# An antibody against a PepSY domain from Thermocrinis

The surface in question is a helix, a nearby strand and the loops around them, on a PepSY domain-containing protein from Thermocrinis. The binder is an antibody Fv with a heavy chain (HC) and a light chain (LC).

Target: MMSWMLGMLIVGYALASDTCTGVISAEDAIRYARQYVGEVKSVHLSKNRHGECYYRVRGTEGSAVVDARDGKLLRFYRKR

Starting design: VH: EVQLVESGGGLIQPGGSLRLSCAASGLTFIDFAMSWVRQAPGKGLEWVSVLHANGRTYYAGSVKGRFTISRDNSKNTLYLQMNSLRAEDTAVYYCARVWFARGMDVWGQGTTVTVSS VL: DIQMTQSPSSLSASVGDRVTITCRASQSVDNYLNWYQQKPGKAPKLLIYAASNLQSGVPSRFSGSGSGTDFTLTISSLQPEDFATYYCQQVDLELLITFGPGTKVDIK

Predicted complex (target, then binder):
Amino acid sequence: MMSWMLGMLIVGYALASDTCTGVISAEDAIRYARQYVGEVKSVHLSKNRHGECYYRVRGTEGSAVVDARDGKLLRFYRKR
Amino acid sequence: EVQLVESGGGLIQPGGSLRLSCAASGLTFIDFAMSWVRQAPGKGLEWVSVLHANGRTYYAGSVKGRFTISRDNSKNTLYLQMNSLRAEDTAVYYCARVWFARGMDVWGQGTTVTVSS
Amino acid sequence: DIQMTQSPSSLSASVGDRVTITCRASQSVDNYLNWYQQKPGKAPKLLIYAASNLQSGVPSRFSGSGSGTDFTLTISSLQPEDFATYYCQQVDLELLITFGPGTKVDIK
């Protein structure tokens, strides 16, 4: 049990810091963000300081931050 | 070019159930948030429910637990299942497309629900 | 919960008059405030979105202003086709919606 926990922690840290797993597609993130941002210009998958993955979607009305696992809107920034 | 058409309204007794439909042309429901809004005779607009593009749903407190919003993507149709109907549910029911940045820009013409003994 | 109020609840005015309708939210909604027109027997029609932006196809005599909690819809020169009920509406990030109670505009 102890050796598995140590191995899982090391592997889990490396995977969590470098990759996002179980995420919706960029196409779905665009679809979910469209009602906020309008015509989409770009989409980027990123990770916050807590290891949580999100999509940033930029569009004609502003930018949206969408949870990468379920597409929930986390934040909207209106374009000036 | 975008049209929403509600149907399924009628006269029902208190405690009864009814399912409203909203058929779309010129848009695909899976791409948009959709909402139901009702208006009692001589009264103002009251929001009822919203279905997000990601499948999340929310309800007004007055209908929570009794009404269910859903969609059938193969039929491009939005539904409102209304159970345990009460006299105060009597209204014209509209469906509408919702944009956070742009409001509700497309509305149907409404379907009338009358709940009466 | 956000509560919306409108003032006045009704008014009568003559063709050509400048009409002003106000809307107040119980807490700040930034500029996410929309205005709708509804004629008897018809569905509502979007007039103004995000406090001050005119919806496509809406006459330029309609305008909106305000931010935060206090908002105004103005009709610069009332026309016979403008008698209707006007609703303000807020939308939050969860797309929860609150309408104001409406302002009925009658033409003398």

All structures here are computed, and every change in binding reflects how a structure prediction model scores that variant's interface, with nothing measured. Numbering runs sequentially along each chain, and residues without an HC or LC label belong to the target. Each step mutates the parent, the best design so far.

## The antibody's binding loops

The model cannot place the starting design reliably, so its residues have no known partners. What comes of mutating HC Ala33 to Pro in CDR1 and LC Tyr32 to Arg in CDR1?

Prediction: The variant is inferior by the score. Its placement stays uncertain, so contacts cannot say why.

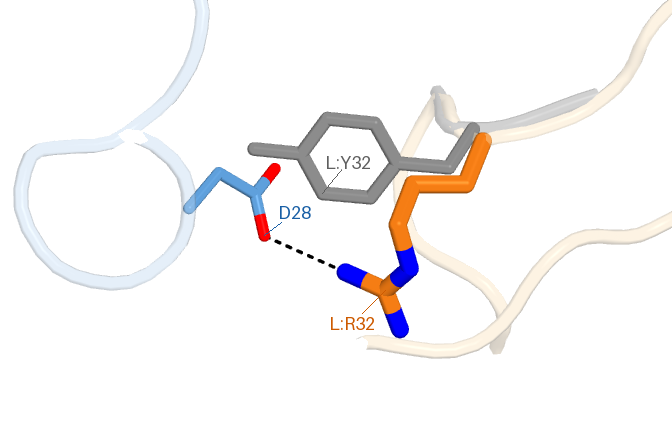
LC Tyr32 to Arg with target Asp28, the old binder overlaid on the new pose; close-ups show old side chains gray, new ones orange and target residues blue. The close-ups each come from a single predicted structure, whose polar contacts are dashed; the text follows the consensus of the predictions, so the two can differ.

How about HC Ala53 to Trp and HC Arg56 to Glu, adding bulk and reversing a charge in CDR2?

Prediction: By the score, this pair is inferior, again with no dependable pose to interpret.

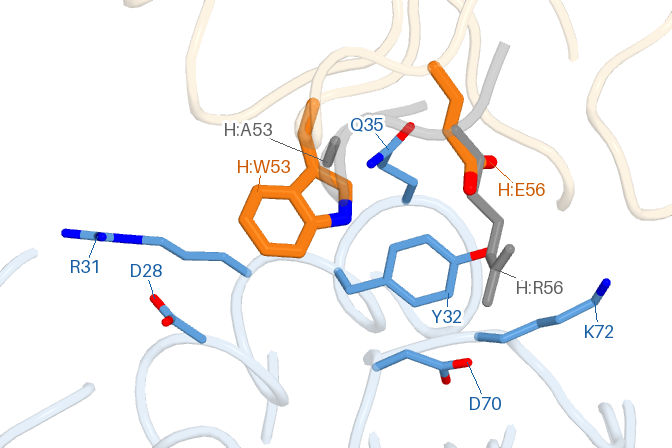
HC Ala53 to Trp and HC Arg56 to Glu, with target Asp28, Arg31, Tyr32, Gln35, Asp70 and Lys72.

Suppose two acids go, through HC Asp31 to Ser in CDR1 and LC Glu94 to Pro in CDR3. What follows?

Prediction: The result is inferior, and still offers no trustworthy contacts.

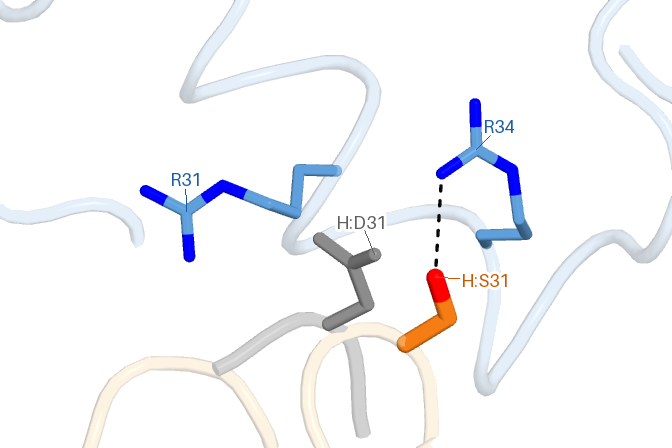
HC Asp31 to Ser, with target Arg31 and Arg34.

Still from the starting design, what do HC Asn54 to Ser in CDR2 and HC Trp99 to Arg in CDR3 do?

Prediction: This variant is far superior by the score and becomes the parent. A defined pose appears, with HC Ser54 against Tyr32 and HC Arg99 in a salt bridge with Glu61. The charge pair plausibly anchors CDR3, though the two mutations share the credit.

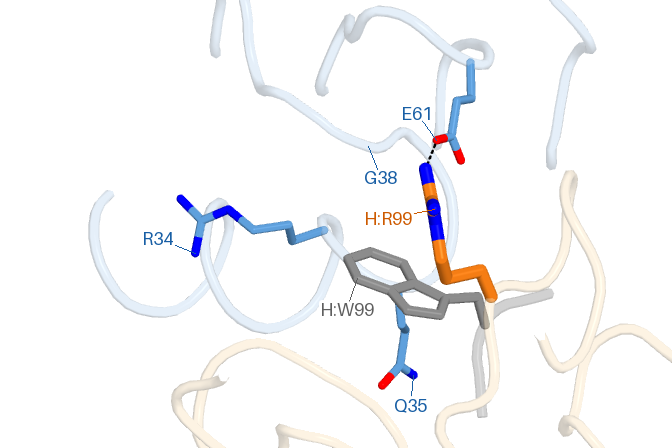
HC Trp99 to Arg, with target Arg34, Gln35, Gly38 and Glu61.

## HC CDR3 and the flanking contacts

HC Phe100 lies against Tyr36 and Phe76 and makes a backbone-to-backbone hydrogen bond with Gln35. The backbone of HC Ala101 bonds to Arg78. How do HC Phe100 to Leu and HC Ala101 to Val fare?

Prediction: They are superior by the score, and both carry forward. HC Leu100 keeps the same contacts, while HC Val101 trades the hydrogen bond for packing against Glu61 and Phe76. HC His52 loses Gln35, and HC Ala53 loses a bond to Arg31. Two branched hydrophobic side chains may fit this aromatic patch well enough to compensate.

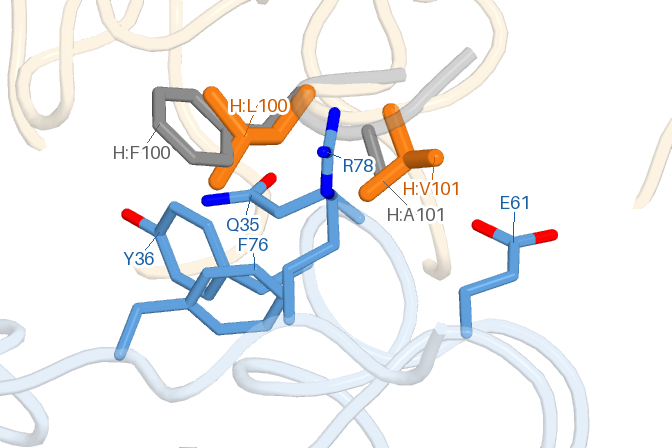
HC Phe100 to Leu and HC Ala101 to Val, with target Gln35, Tyr36, Glu61, Phe76 and Arg78.

LC Leu95, in CDR3, joins HC Leu100 in touching Gln35 and Tyr36. What happens with HC Leu100 to Pro and LC Leu95 to Met?

Prediction: The design is far inferior, and no reliable pose remains. Proline has no amide hydrogen and constrains the backbone, which could disrupt the bond to Gln35, but the methionine may also contribute.

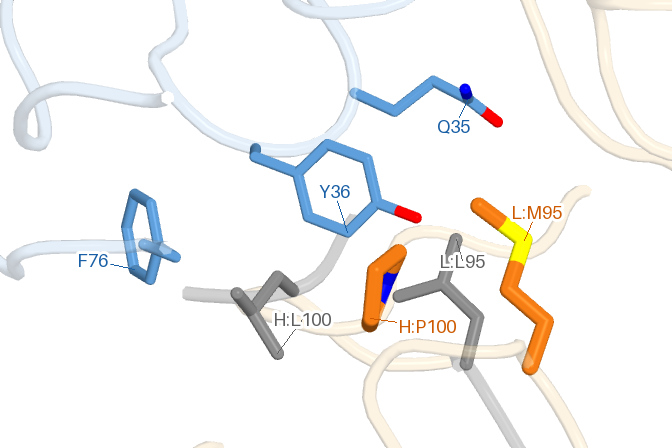
HC Leu100 to Pro and LC Leu95 to Met, with target Gln35, Tyr36 and Phe76.

HC Ile30, in CDR1, rests against Arg31. What does HC Ile30 to Arg do alone?

Prediction: It is level by the score, so the parent stays. The arginine keeps the contact and adds a backbone hydrogen bond to Arg31, but brings like charges together, and LC Glu94 loses its salt bridge with Lys72. Gains and losses may cancel.

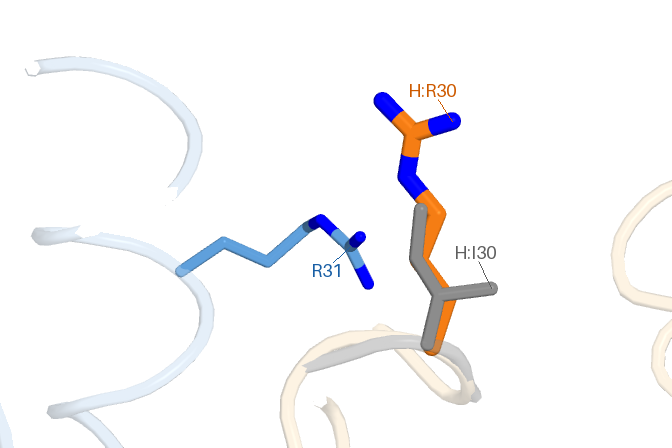
HC Ile30 to Arg, with target Arg31.

HC Arg99 pairs with Glu61, and HC Leu100 meets Gln35, Tyr36 and Phe76. Where do HC Arg99 to Tyr and HC Leu100 to Ser lead?

Prediction: By the score they are far inferior, and the model can no longer settle on a pose. Removing a charge pair and a hydrophobic contact together probably leaves CDR3 little to hold.

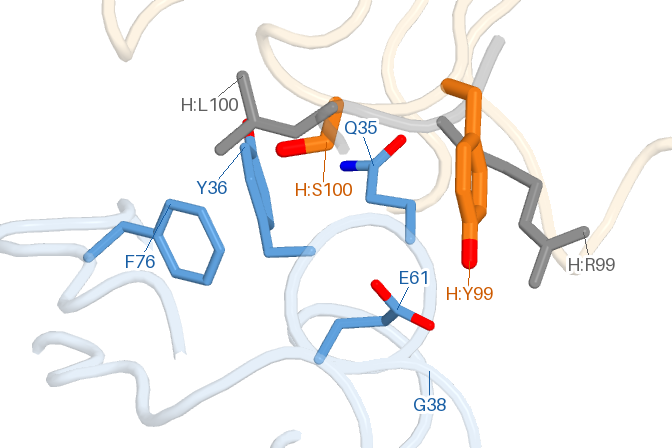
HC Arg99 to Tyr and HC Leu100 to Ser, with target Gln35, Tyr36, Gly38, Glu61 and Phe76.

LC Asn31, in CDR1, only grazes Arg78. What is the effect of LC Asn31 to Asp?

Prediction: This single mutation is superior by the score and joins the parent. The aspartate forms salt bridges with Arg78 and Arg80, although LC Glu94 loses its bridge with Lys72. Asn and Asp are nearly the same shape, so charge is the likely cause.

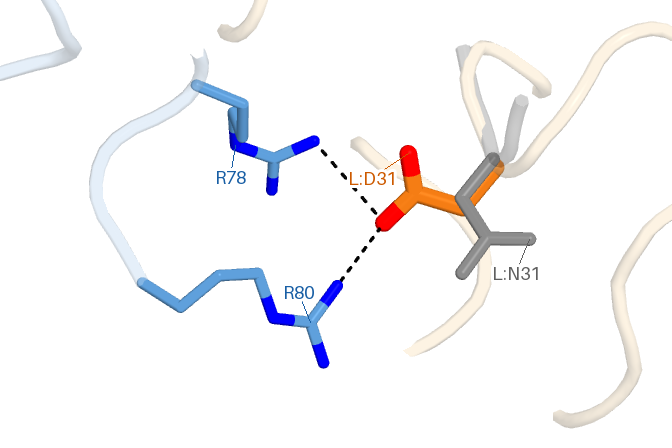
LC Asn31 to Asp, with target Arg78 and Arg80.

## Along the target's helix

HC Ser54 touches Tyr32, while HC Leu100 still holds Gln35, Tyr36 and Phe76. What about HC Ser54 to Tyr with HC Leu100 to Ser?

Prediction: The combination is far inferior, though a pose survives. HC Tyr54 still meets Tyr32, but HC Ser100 keeps only Tyr36. HC Val101 loses Glu61 and Arg78, and HC Ala53 loses Tyr32, despite new hydrogen bonds from HC His52 to Gln35 and the LC Leu93 backbone to Tyr36. Serine is probably too small and polar for position 100, yet both variants containing it carry another mutation.

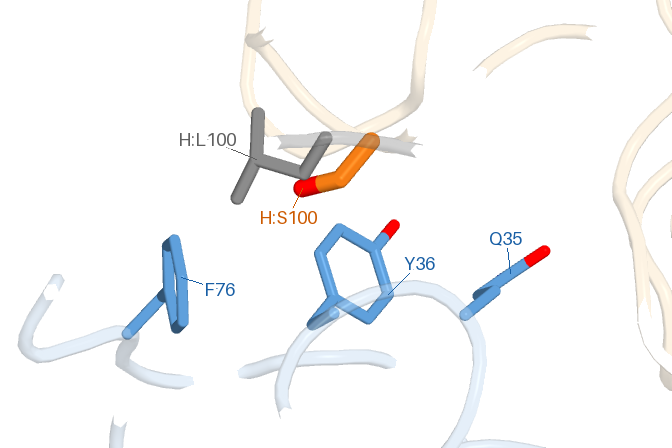
HC Leu100 to Ser, with target Gln35, Tyr36 and Phe76.

HC Phe32 leans on Arg34, and HC Ala33 sits against Gln35, bonding to it through the backbone. How does the parent take HC Phe32 to Ile and HC Ala33 to Glu?

Prediction: The score rates this far inferior, and the placement becomes uncertain. A charged glutamate may not fit where alanine lies so close to the helix, and losing the aromatic ring could add to the cost.

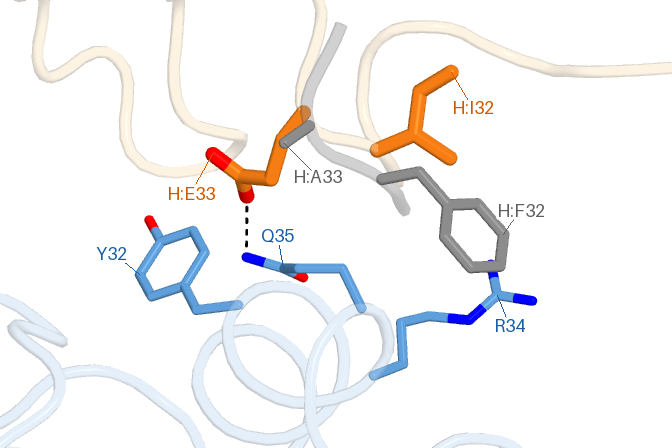
HC Phe32 to Ile and HC Ala33 to Glu, with target Tyr32, Arg34 and Gln35.

HC Ile30 contacts Arg31, and HC Arg99 bridges to Glu61. What if we combine HC Ile30 to Arg with HC Arg99 to Lys?

Prediction: The variant is inferior by the score. HC Arg30 behaves as before, but HC Lys99 merely brushes Gln35, leaving Glu61 to HC Arg102. HC Asp31 also stops packing against Arg34. Since HC Arg30 alone is neutral in an earlier parent, lysine is the likelier cause, perhaps lacking arginine's reach and broad hydrogen-bonding tip.

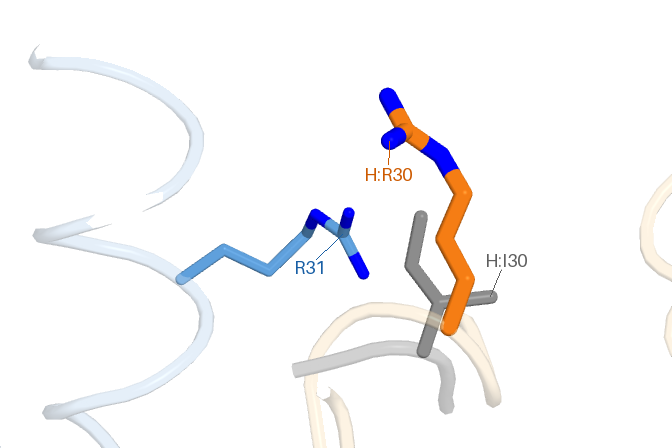
HC Ile30 to Arg, with target Arg31.

## Between helix and strand

HC Val101 nestles against Glu61, Phe76 and Arg78, and HC Ser54 against Tyr32. What do HC Ser54 to Asn and HC Val101 to Ile bring?

Prediction: They are inferior by the score. Both keep their partners, HC Asn54 adds a hydrogen bond to the Gly71 backbone, and HC Arg102 gains a bridge to Glu61, while HC Asp31 loses its packing against Arg34. These contacts do not readily explain the drop.

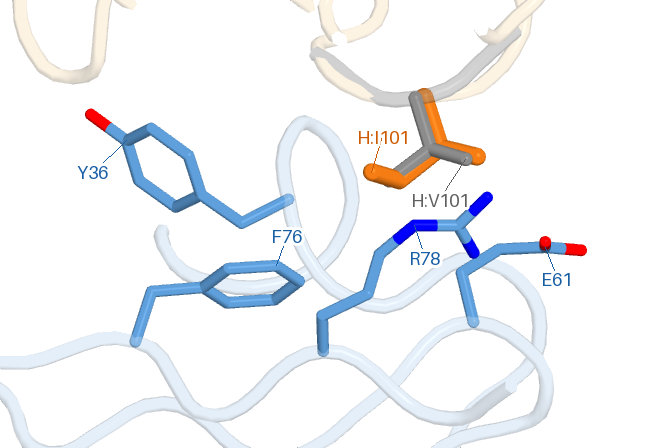
HC Val101 to Ile, with target Tyr36, Glu61, Phe76 and Arg78.

LC Asn53, in CDR2, makes slight contact with Arg78, one of the three partners of HC Val101. How do HC Val101 to His and LC Asn53 to Gln compare?

Prediction: They come out far inferior. HC His101 touches Tyr36 and Glu61 and bonds to the Tyr36 backbone, but leaves Phe76 and Arg78. LC Gln53 has no steady partner. HC Arg99 loses Glu61 to HC Arg102, and new contacts from LC Tyr32 to Arg78 and LC Glu94 to Lys72 do not compensate. The larger, polar histidine probably rearranges CDR3.

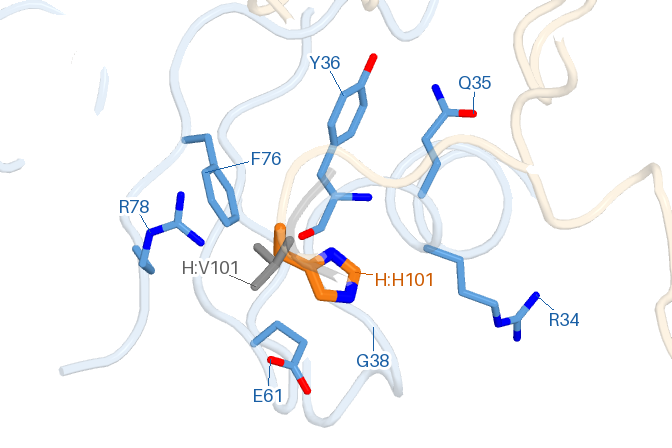
HC Val101 to His, with target Arg34, Gln35, Tyr36, Gly38, Glu61, Phe76 and Arg78.

HC Ile30 and HC Phe32 rest on Arg31 and Arg34, respectively. What results from HC Ile30 to Arg and HC Phe32 to Trp?

Prediction: The score is about level, and neither is kept. HC Arg30 again combines a backbone bond to Arg31 with nearby like charge, and HC Trp32 reaches Gln35 as well as Arg34. This edge appears to tolerate larger side chains without rewarding them.

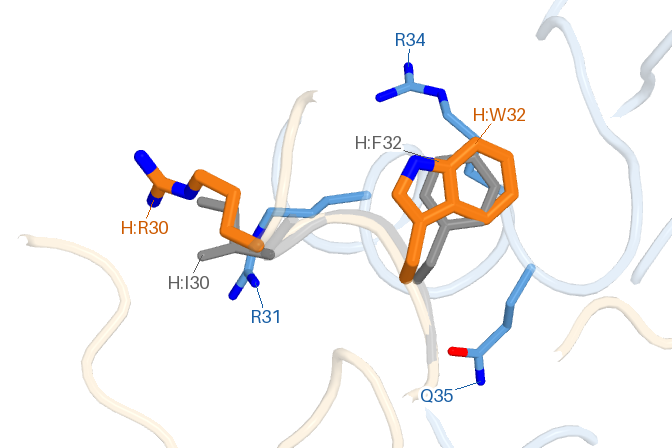
HC Ile30 to Arg and HC Phe32 to Trp, with target Arg31, Arg34 and Gln35.

## The whole interface

The best design carries HC Asn54 to Ser, HC Trp99 to Arg, HC Phe100 to Leu, HC Ala101 to Val and LC Asn31 to Asp. It is far superior to the start by the score, with a confidently predicted interface.

Final design: VH: EVQLVESGGGLIQPGGSLRLSCAASGLTFIDFAMSWVRQAPGKGLEWVSVLHASGRTYYAGSVKGRFTISRDNSKNTLYLQMNSLRAEDTAVYYCARVRLVRGMDVWGQGTTVTVSS VL: DIQMTQSPSSLSASVGDRVTITCRASQSVDDYLNWYQQKPGKAPKLLIYAASNLQSGVPSRFSGSGSGTDFTLTISSLQPEDFATYYCQQVDLELLITFGPGTKVDIK

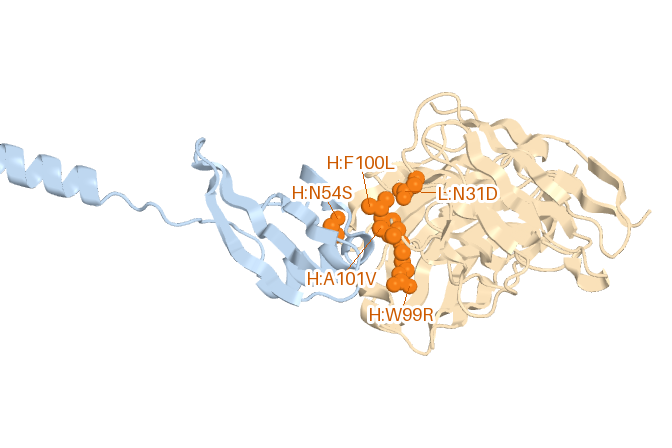
The final complex, with the target pale blue, the binder pale orange and side chains that differ from the start as orange spheres.

The predictions favor a hydrophobic centre ringed by complementary charges. HC Leu100 and HC Val101, supported by LC Leu95 and LC Tyr32, cover Tyr36 and Phe76, while backbone bonds from HC Ala33, HC Ala53 and HC Leu100 hold Gln35. Around them, the model prefers arginine at HC 99 for Glu61 and aspartate at LC 31 for Arg78 and Arg80. It also retains HC Asp31 for Arg34, HC Arg56 for Asp70, and a small serine at HC 54 beside Tyr32.

On the evidence of paired mutations, the predictions disfavor proline or serine at HC 100, histidine or isoleucine at HC 101, lysine or tyrosine at HC 99, and proline or glutamate at HC 33. Extra bulk at HC 30 and HC 32 brings no predicted gain.